Supplementary Note: Residue substitutions in a helical minibinder against histone acetyltransferase HPA2

The target is histone acetyltransferase HPA2 from Bacillales; the sequence shown may be one domain of it.

Target sequence: MEYRLATTDDMELLIDLRKRLLVEEGQTVSSDIDEELRNFFEKQLNSGQFVQWIIEEDKNVLATGGIQFISFPPSYSNSTGIRGYILNMYTTPESRGRGLAKQLVERIFKEAQGRNVHHIFLISSPMGKPLYKKLGFKENDIYMEYFIN

Starting design, a 70-residue minibinder: QSISAMVASVVLKVWKKGKALRPLRQKLQKVHKRRIRAREEGAPKEEIERLEKEIRGLIAALEKGLAASQ

Co-folded model of the target and the binder:
Amino acid sequence: MEYRLATTDDMELLIDLRKRLLVEEGQTVSSDIDEELRNFFEKQLNSGQFVQWIIEEDKNVLATGGIQFISFPPSYSNSTGIRGYILNMYTTPESRGRGLAKQLVERIFKEAQGRNVHHIFLISSPMGKPLYKKLGFKENDIYMEYFIN
Amino acid sequence: QSISAMVASVVLKVWKKGKALRPLRQKLQKVHKRRIRAREEGAPKEEIERLEKEIRGLIAALEKGLAASQ
């Protein structure tokens, strides 16, 4: 079982895995977003603002997970303003129950620590909450969203 | 194979095949959203099982439609 960082050579794989994740989570396929995804991965991987880990076994992808480093206004608790947004966490159905998501998060934490990024956040599915709580994430209830027409 | 993964696989395949299967694909995605919401809200097991049965029926219909279009 091998752990590697995604590169732009993995572009089509990352696009496919992200679309699978989005549909599994209940998003409706209403348009082709391949070009938007390609632009995101190319720009963010090349800039280093997005890091994606891939777990493989015999050239089969078992799981993947990433972190995007995002600039927020500095605060007294976070003087640089940089936060790590964990996203694109996906374990294939065949590979679930093996602790792979935990191993991905541990590598993501190391990446963030190496960059002196200490405020890490994510938006969890209900299925993911127990894992993230076990890993030390604290749930809060202040998240609010609004969809403008 | 998880039901959510089966949904994603067939939805993405059908998306590329054009209009003929679009009504069934849209219905599958709608029922899939219902299942997700029902699980989040702690719906009774019988309701979850009913939604899953409907999803499997829609997947089978879509797979049959994909095979017929080759």

Structures and outcomes alike are computed, not measured: each statement about binding rests on a predicted score for the interface.

1. The first variant carries four substitutions in the binder: A to G at position 5, S to D at position 9, H to Y at position 32 and K to R at position 33. The calculation favors it over the starting design, and it becomes the template. In helix 1, A5 packs against target P93, whereas G5 makes only slight contact there; S9 touches nothing steadily, whereas D9 forms a salt bridge with target R20. In helix 2, H32 hydrogen-bonds to the backbone of target V23 and E24. Y32 keeps the bond to E24 and adds packing against E24 and G26. R33 retains K33's packing on target G26 and its hydrogen bond with T28. The new charge pairing at position 9 plausibly helps, but the four effects are not separated.

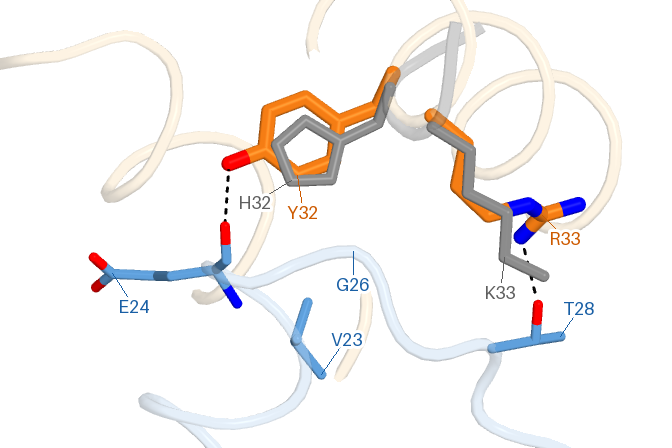
H32Y and K33R, with the old side chains in gray, the new ones in orange and target residues V23, E24, G26 and T28 in blue. Only one of the repeated predictions is pictured each time, with dashes for its possible hydrogen bonds; the discussion ignores those that don't recur across predictions.

2. I to E at position 36, in helix 2, is strongly disfavored by the calculation, and the template stays as it is. I36 lies at the edge of the interface, in light contact with target E24, E25 and G26. E36 keeps only a slight contact with E24. A likely reason is charge: the substitution places a negative side chain beside two target glutamates, where a neutral one stood.

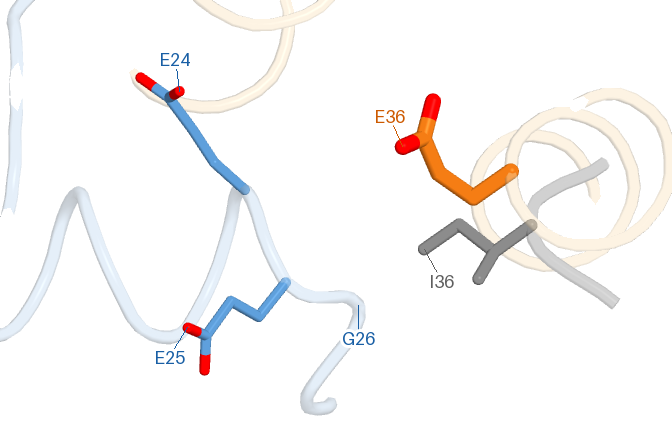
I36E beside target residues E24, E25 and G26.

3. Two substitutions are combined next: G to S at position 18, in the loop between helices 1 and 2, and Q to L at position 26, in helix 2. The predicted effect is positive, and the pair is carried forward. Neither G18 nor S18 has a steady target contact. Q26 has none either, while L26 lightly touches target T28. Elsewhere, binder V11 no longer packs on target V29. The nonpolar leucine may suit the edge of the interface better than glutamine, but so light a contact explains little, and the two substitutions are not tested apart.

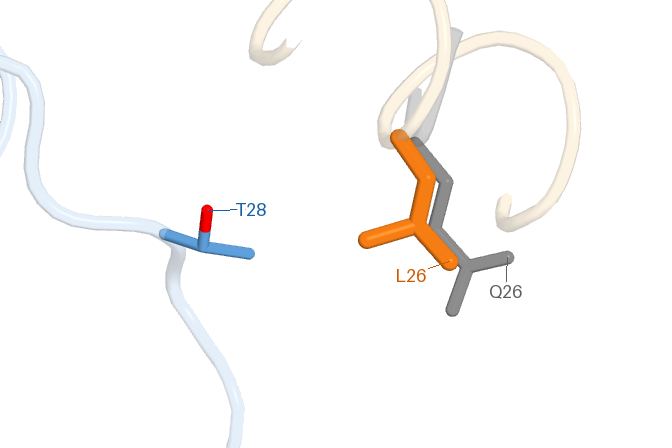
Q26L near target residue T28.

4. With S to G at position 4, near the start of helix 1, the binder is predicted to bind more weakly than the template, which is retained. S4 hydrogen-bonds with target E24 and R96 and packs against E24; G4 only grazes E24. Binder S2 gains packing on target P93, and V11 regains packing on V29, yet these do not compensate in the prediction. Glycine has no side chain to offer and tends to loosen a helix, which may account for the loss.

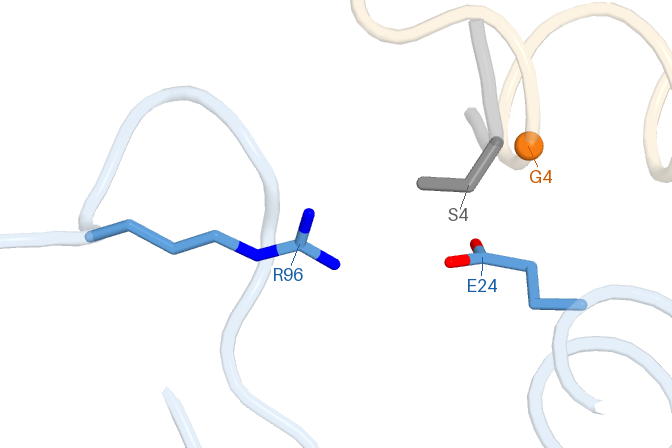
S4G near target residues E24 and R96.

5. This variant pairs L to A at position 12, in helix 1, with Q to W at position 29, in helix 2. It is predicted to bind far more weakly, and the template is unchanged. In the template, L12 packs on target K19, R20 and V23, while Q29 hydrogen-bonds to the backbone of Q27 and V29 and packs on T28. The model gives no reliable placement for the variant, so its new contacts cannot be read. Alanine offers much less nonpolar surface than leucine, and tryptophan is far bulkier than glutamine; either change could be responsible.

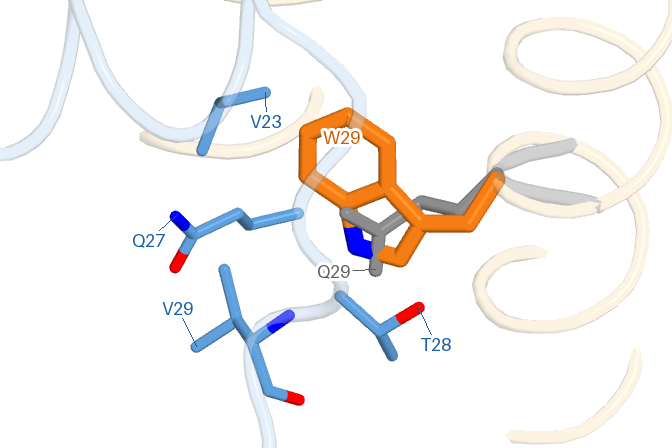
Q29W, with the variant laid onto the earlier design's pose, near target residues V23, Q27, T28 and V29.

6. K to R at position 45, in helix 3, leaves the prediction essentially level with the template, which is kept. Neither K45 nor R45 has a steady contact with the target. The substitution also preserves the positive charge, so a neutral result is unsurprising at a site away from the interface.

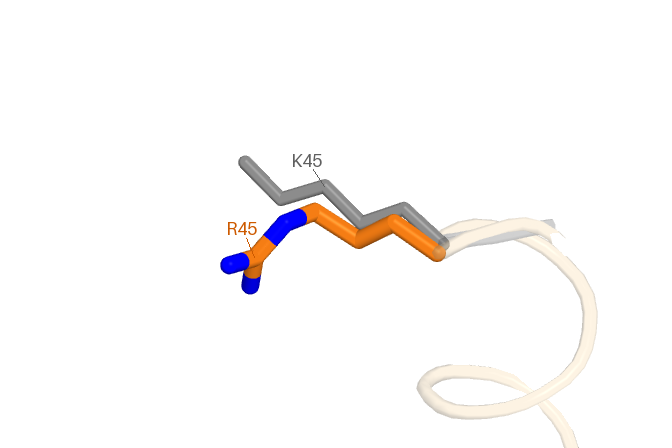
K45R, with no target residue close enough to be drawn.

7. S to A at position 4 is combined with R to K at position 33. The calculation neither favors nor disfavors the pair to any clear degree, and the template stands. A4 loses the hydrogen bonds of S4 with target E24 and R96 but still packs on E24. K33 keeps the positive charge of R33, though only slight contacts with target G26 and T28 remain. The retained packing and charge may be enough to hold the prediction steady, although opposing effects within the pair cannot be excluded.

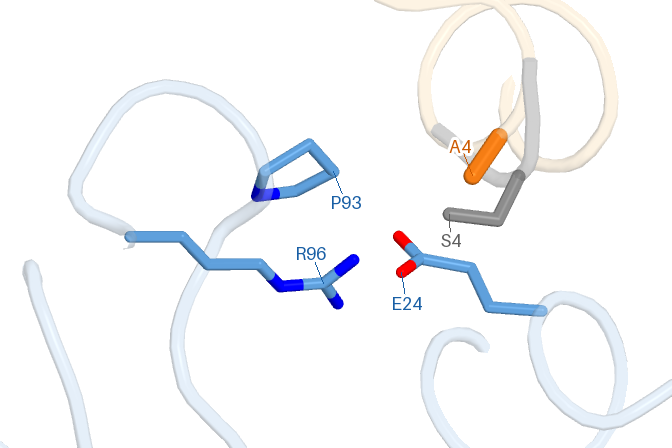
S4A near target residues E24, P93 and R96.

8. Four substitutions come together here: S to G at position 4, D to S at position 9, L to A at position 12 and R to S at position 33. The predicted effect is strongly negative, and the template is retained. At stake are the hydrogen bonds of S4 with target E24 and R96, the salt bridge of D9 with R20, the packing of L12 on K19, R20 and V23, and the contacts of R33 with G26 and T28. No dependable pose emerges to show what replaces them. The variant removes two charges and much nonpolar surface at once, a plausible cause of the loss, but no single substitution can be blamed.

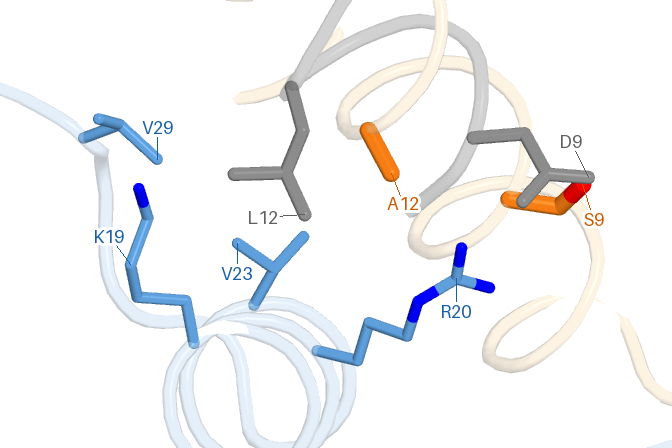
L12A and D9S near target residues K19, R20, V23 and V29.

9. A to V at position 8, in helix 1, is predicted to perform about as well as the template, which is not replaced. A8 packs on target V23 and E24, and V8 extends that packing to R20. In exchange, binder S4 loses its hydrogen bond with target R96, and Y32 no longer packs on G26. The added nonpolar contact may simply be offset by these losses.

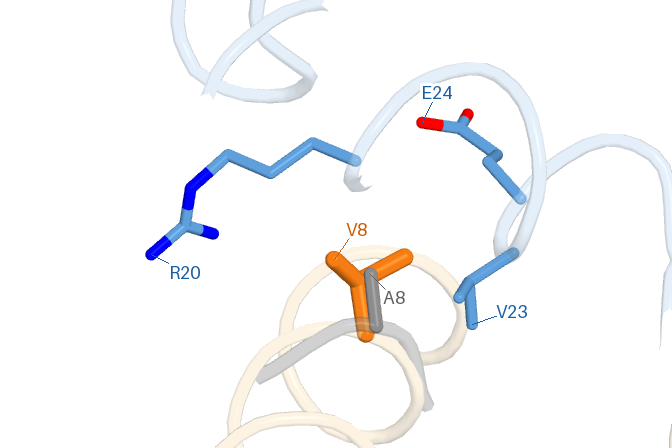
A8V near target residues R20, V23 and E24.

10. V to M at position 11, in helix 1, is strongly disfavored by the calculation, so valine stays in the template. Both side chains pack on target V23. Around M11, however, several hydrogen bonds disappear: S4 with target E24, R25 with the backbone of V29, and Q29 with the backbone of Q27. R33 gains one to the backbone of G26. Methionine is longer and more flexible than valine, and may fit less well in this central position.

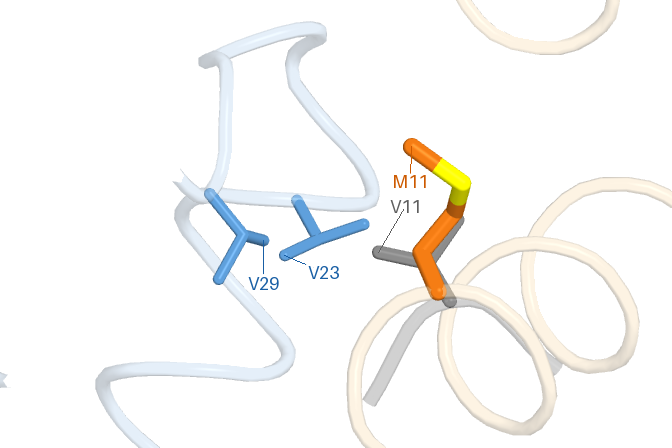
V11M near target residues V23 and V29.

11. R to H at position 25, in helix 2, is predicted to weaken binding, and the template is kept. R25 hydrogen-bonds to the backbone of target V29, whereas H25 barely reaches that residue. Binder V11 gains packing on V29, but S4 loses its hydrogen bonds with target E24 and R96, and W15 loses packing on D32. The contacts do not show which of these changes matters most.

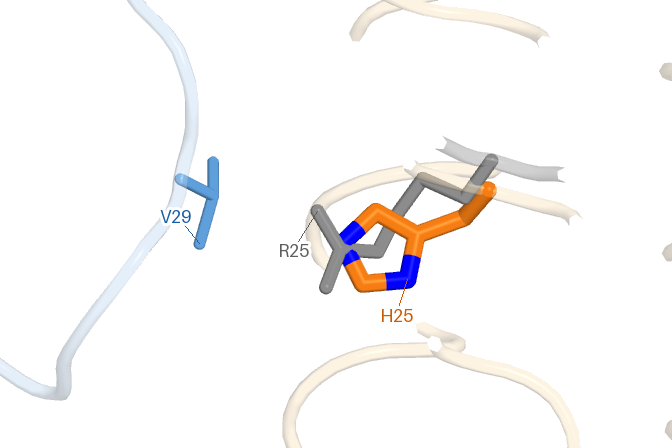
R25H near target residue V29.

12. The next variant joins A to L at position 8, V to I at position 11, Y to L at position 32 and E to K at position 40. It is predicted to bind far more weakly than the template, which remains in place. L8 packs on target R20, V23 and P93, and I11 still packs on V23. L32, by contrast, has no steady contact where Y32 hydrogen-bonds to the backbone of E24 and packs on E24 and G26. K40 gives up E40's packing on P126 for a faint touch on M127. S2 gains contacts with E94, while S4 shifts from E24 and R96 to P93. Losing the polar, aromatic Y32 is a plausible contributor, but the effects remain entangled.

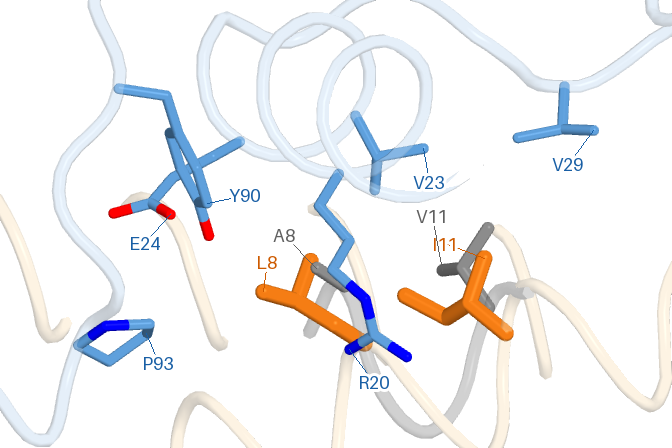
A8L and V11I near target residues R20, V23, E24, V29, Y90 and P93.

13. Y to R at position 32, tried alone, has a large negative predicted effect, and tyrosine is retained. Y32 hydrogen-bonds to the backbone of target E24 and packs on E24 and G26. With R32 the model finds no trustworthy arrangement, so no replacement contacts can be described. Arginine can hydrogen-bond and carries a charge opposite to that of E24, but it lacks tyrosine's aromatic ring, which may be what this site needs.

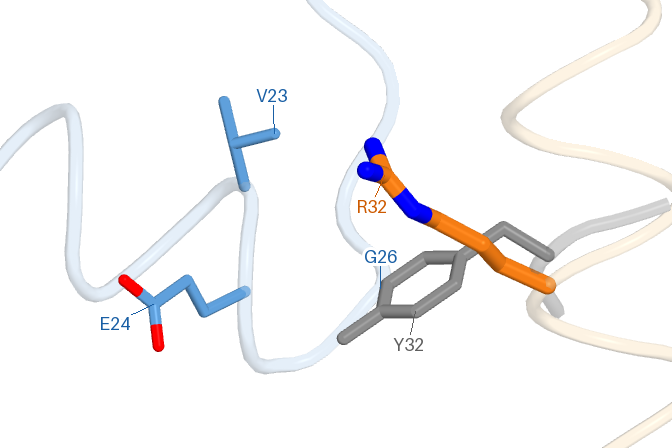
Y32R, with the variant laid onto the earlier design's pose, near target residues V23, E24 and G26.

14. Q to W at position 29 is now tested by itself, and the calculation disfavors it heavily; the template does not change. Q29 hydrogen-bonds to the backbone of target Q27 and V29 and packs on T28, while W29 yields no reliable pose. The substitution is therefore enough on its own to produce a large predicted loss, whatever L12A adds in variant 5. Tryptophan's bulk, and its lack of glutamine's amide group, are likely reasons.

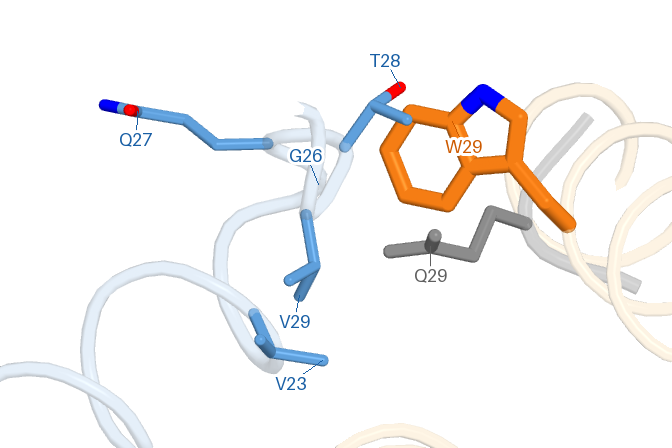
Q29W near target residues V23, G26, Q27, T28 and V29.

15. This variant combines L to Y at position 12, L to N at position 26, Q to N at position 29 and I to V at position 36. It is predicted to bind much more weakly, and none of the four is carried forward. The template contacts affected are the packing of L12 on target K19, R20 and V23, the hydrogen bonds of Q29 to the backbone of Q27 and V29 with its packing on T28, and the lighter touches of L26 and I36. The variant's own contacts are too uncertain to interpret. Asparagine keeps the amide of glutamine but is shorter, so its reach may suffer; still, the loss cannot be assigned to one position.

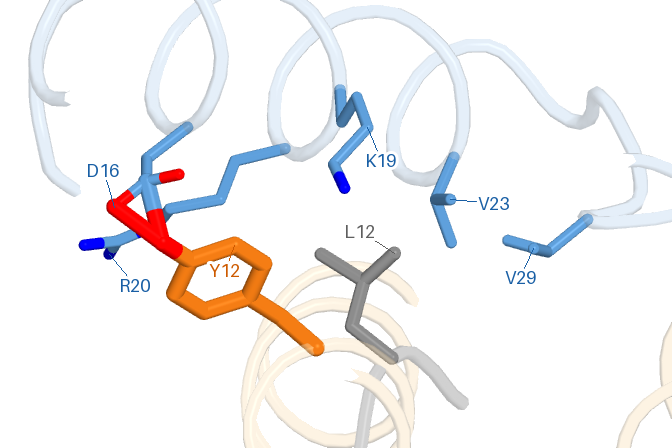
L12Y near target residues D16, K19, R20, V23 and V29.

16. R to N at position 25 is favored by the calculation, and N25 enters the template. The hydrogen bond of R25 to the backbone of target V29 is lost, and N25 makes no steady contact. V11 and Q29 both gain packing on V29, but S4 loses its hydrogen bond with R96, W15 its packing on D32, and Q29 its hydrogen bond to the backbone of Q27. This tally does not explain the gain. It does suggest that the arginine's hydrogen bond is dispensable.

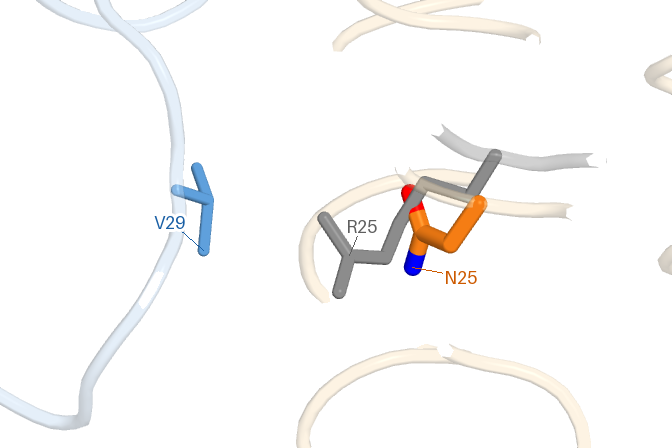
R25N near target residue V29.

17. N to V at position 25 is predicted to tighten binding further, and the template takes it up. V25, like N25, has no steady target contact. Elsewhere, W15 gains a hydrogen bond to the backbone of target V29 and packing on D32, and Q29 recovers its hydrogen bond to the backbone of Q27 while losing its packing on V29. Any benefit of valine is therefore presumably indirect, and the contacts do not reveal how it arises.

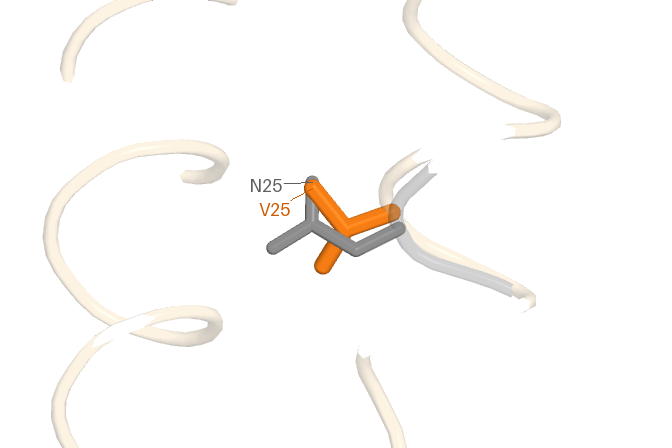
N25V, with no target residue close enough to be drawn.

The last variant is the best design overall, and the calculation favors it by a large margin over the starting design.

Final design: QSISGMVADVVLKVWKKSKALRPLVLKLQKVYRRRIRAREEGAPKEEIERLEKEIRGLIAALEKGLAASQ

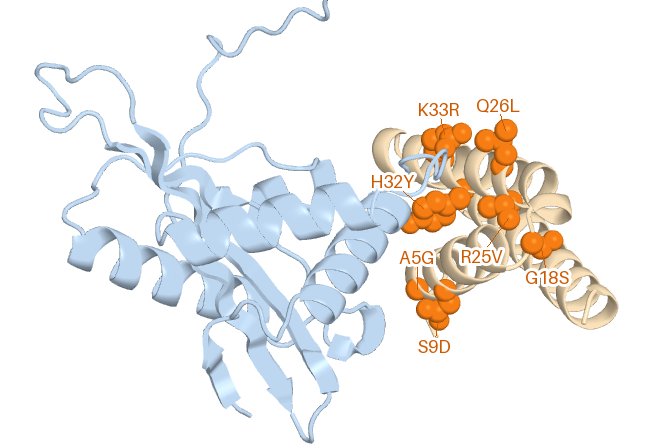
The whole final complex, with the target in pale blue, the binder in pale orange and the side chains that differ from the start as orange spheres.

Taken together, the predictions favor a binder whose first two helices hold the target around K19 to D32. In helix 1, they favor a compact nonpolar residue at position 11, against target V23 and V29, and tolerate either alanine or valine at position 8. Leucine at position 12 packs on K19, R20 and V23; every variant that replaces it does badly, though never in isolation. W15, never varied, covers V29 to D32. Aspartate at position 9 pairs with R20, and a small side chain at position 4, rather than glycine, suits the site near E24 and R96.

In helix 2, the clearest preferences are glutamine at position 29, bonding to the backbone of Q27 and V29, and tyrosine at position 32, beside E24 and G26. A positive side chain at position 33 fits near G26 and T28, although its separate contribution is untested. Position 25 needs no direct contact: valine is favored over asparagine, asparagine over arginine, and histidine is disfavored. The predictions advise against a negative charge at position 36, close to E24 and E25, against tryptophan at position 29, and against methionine at position 11.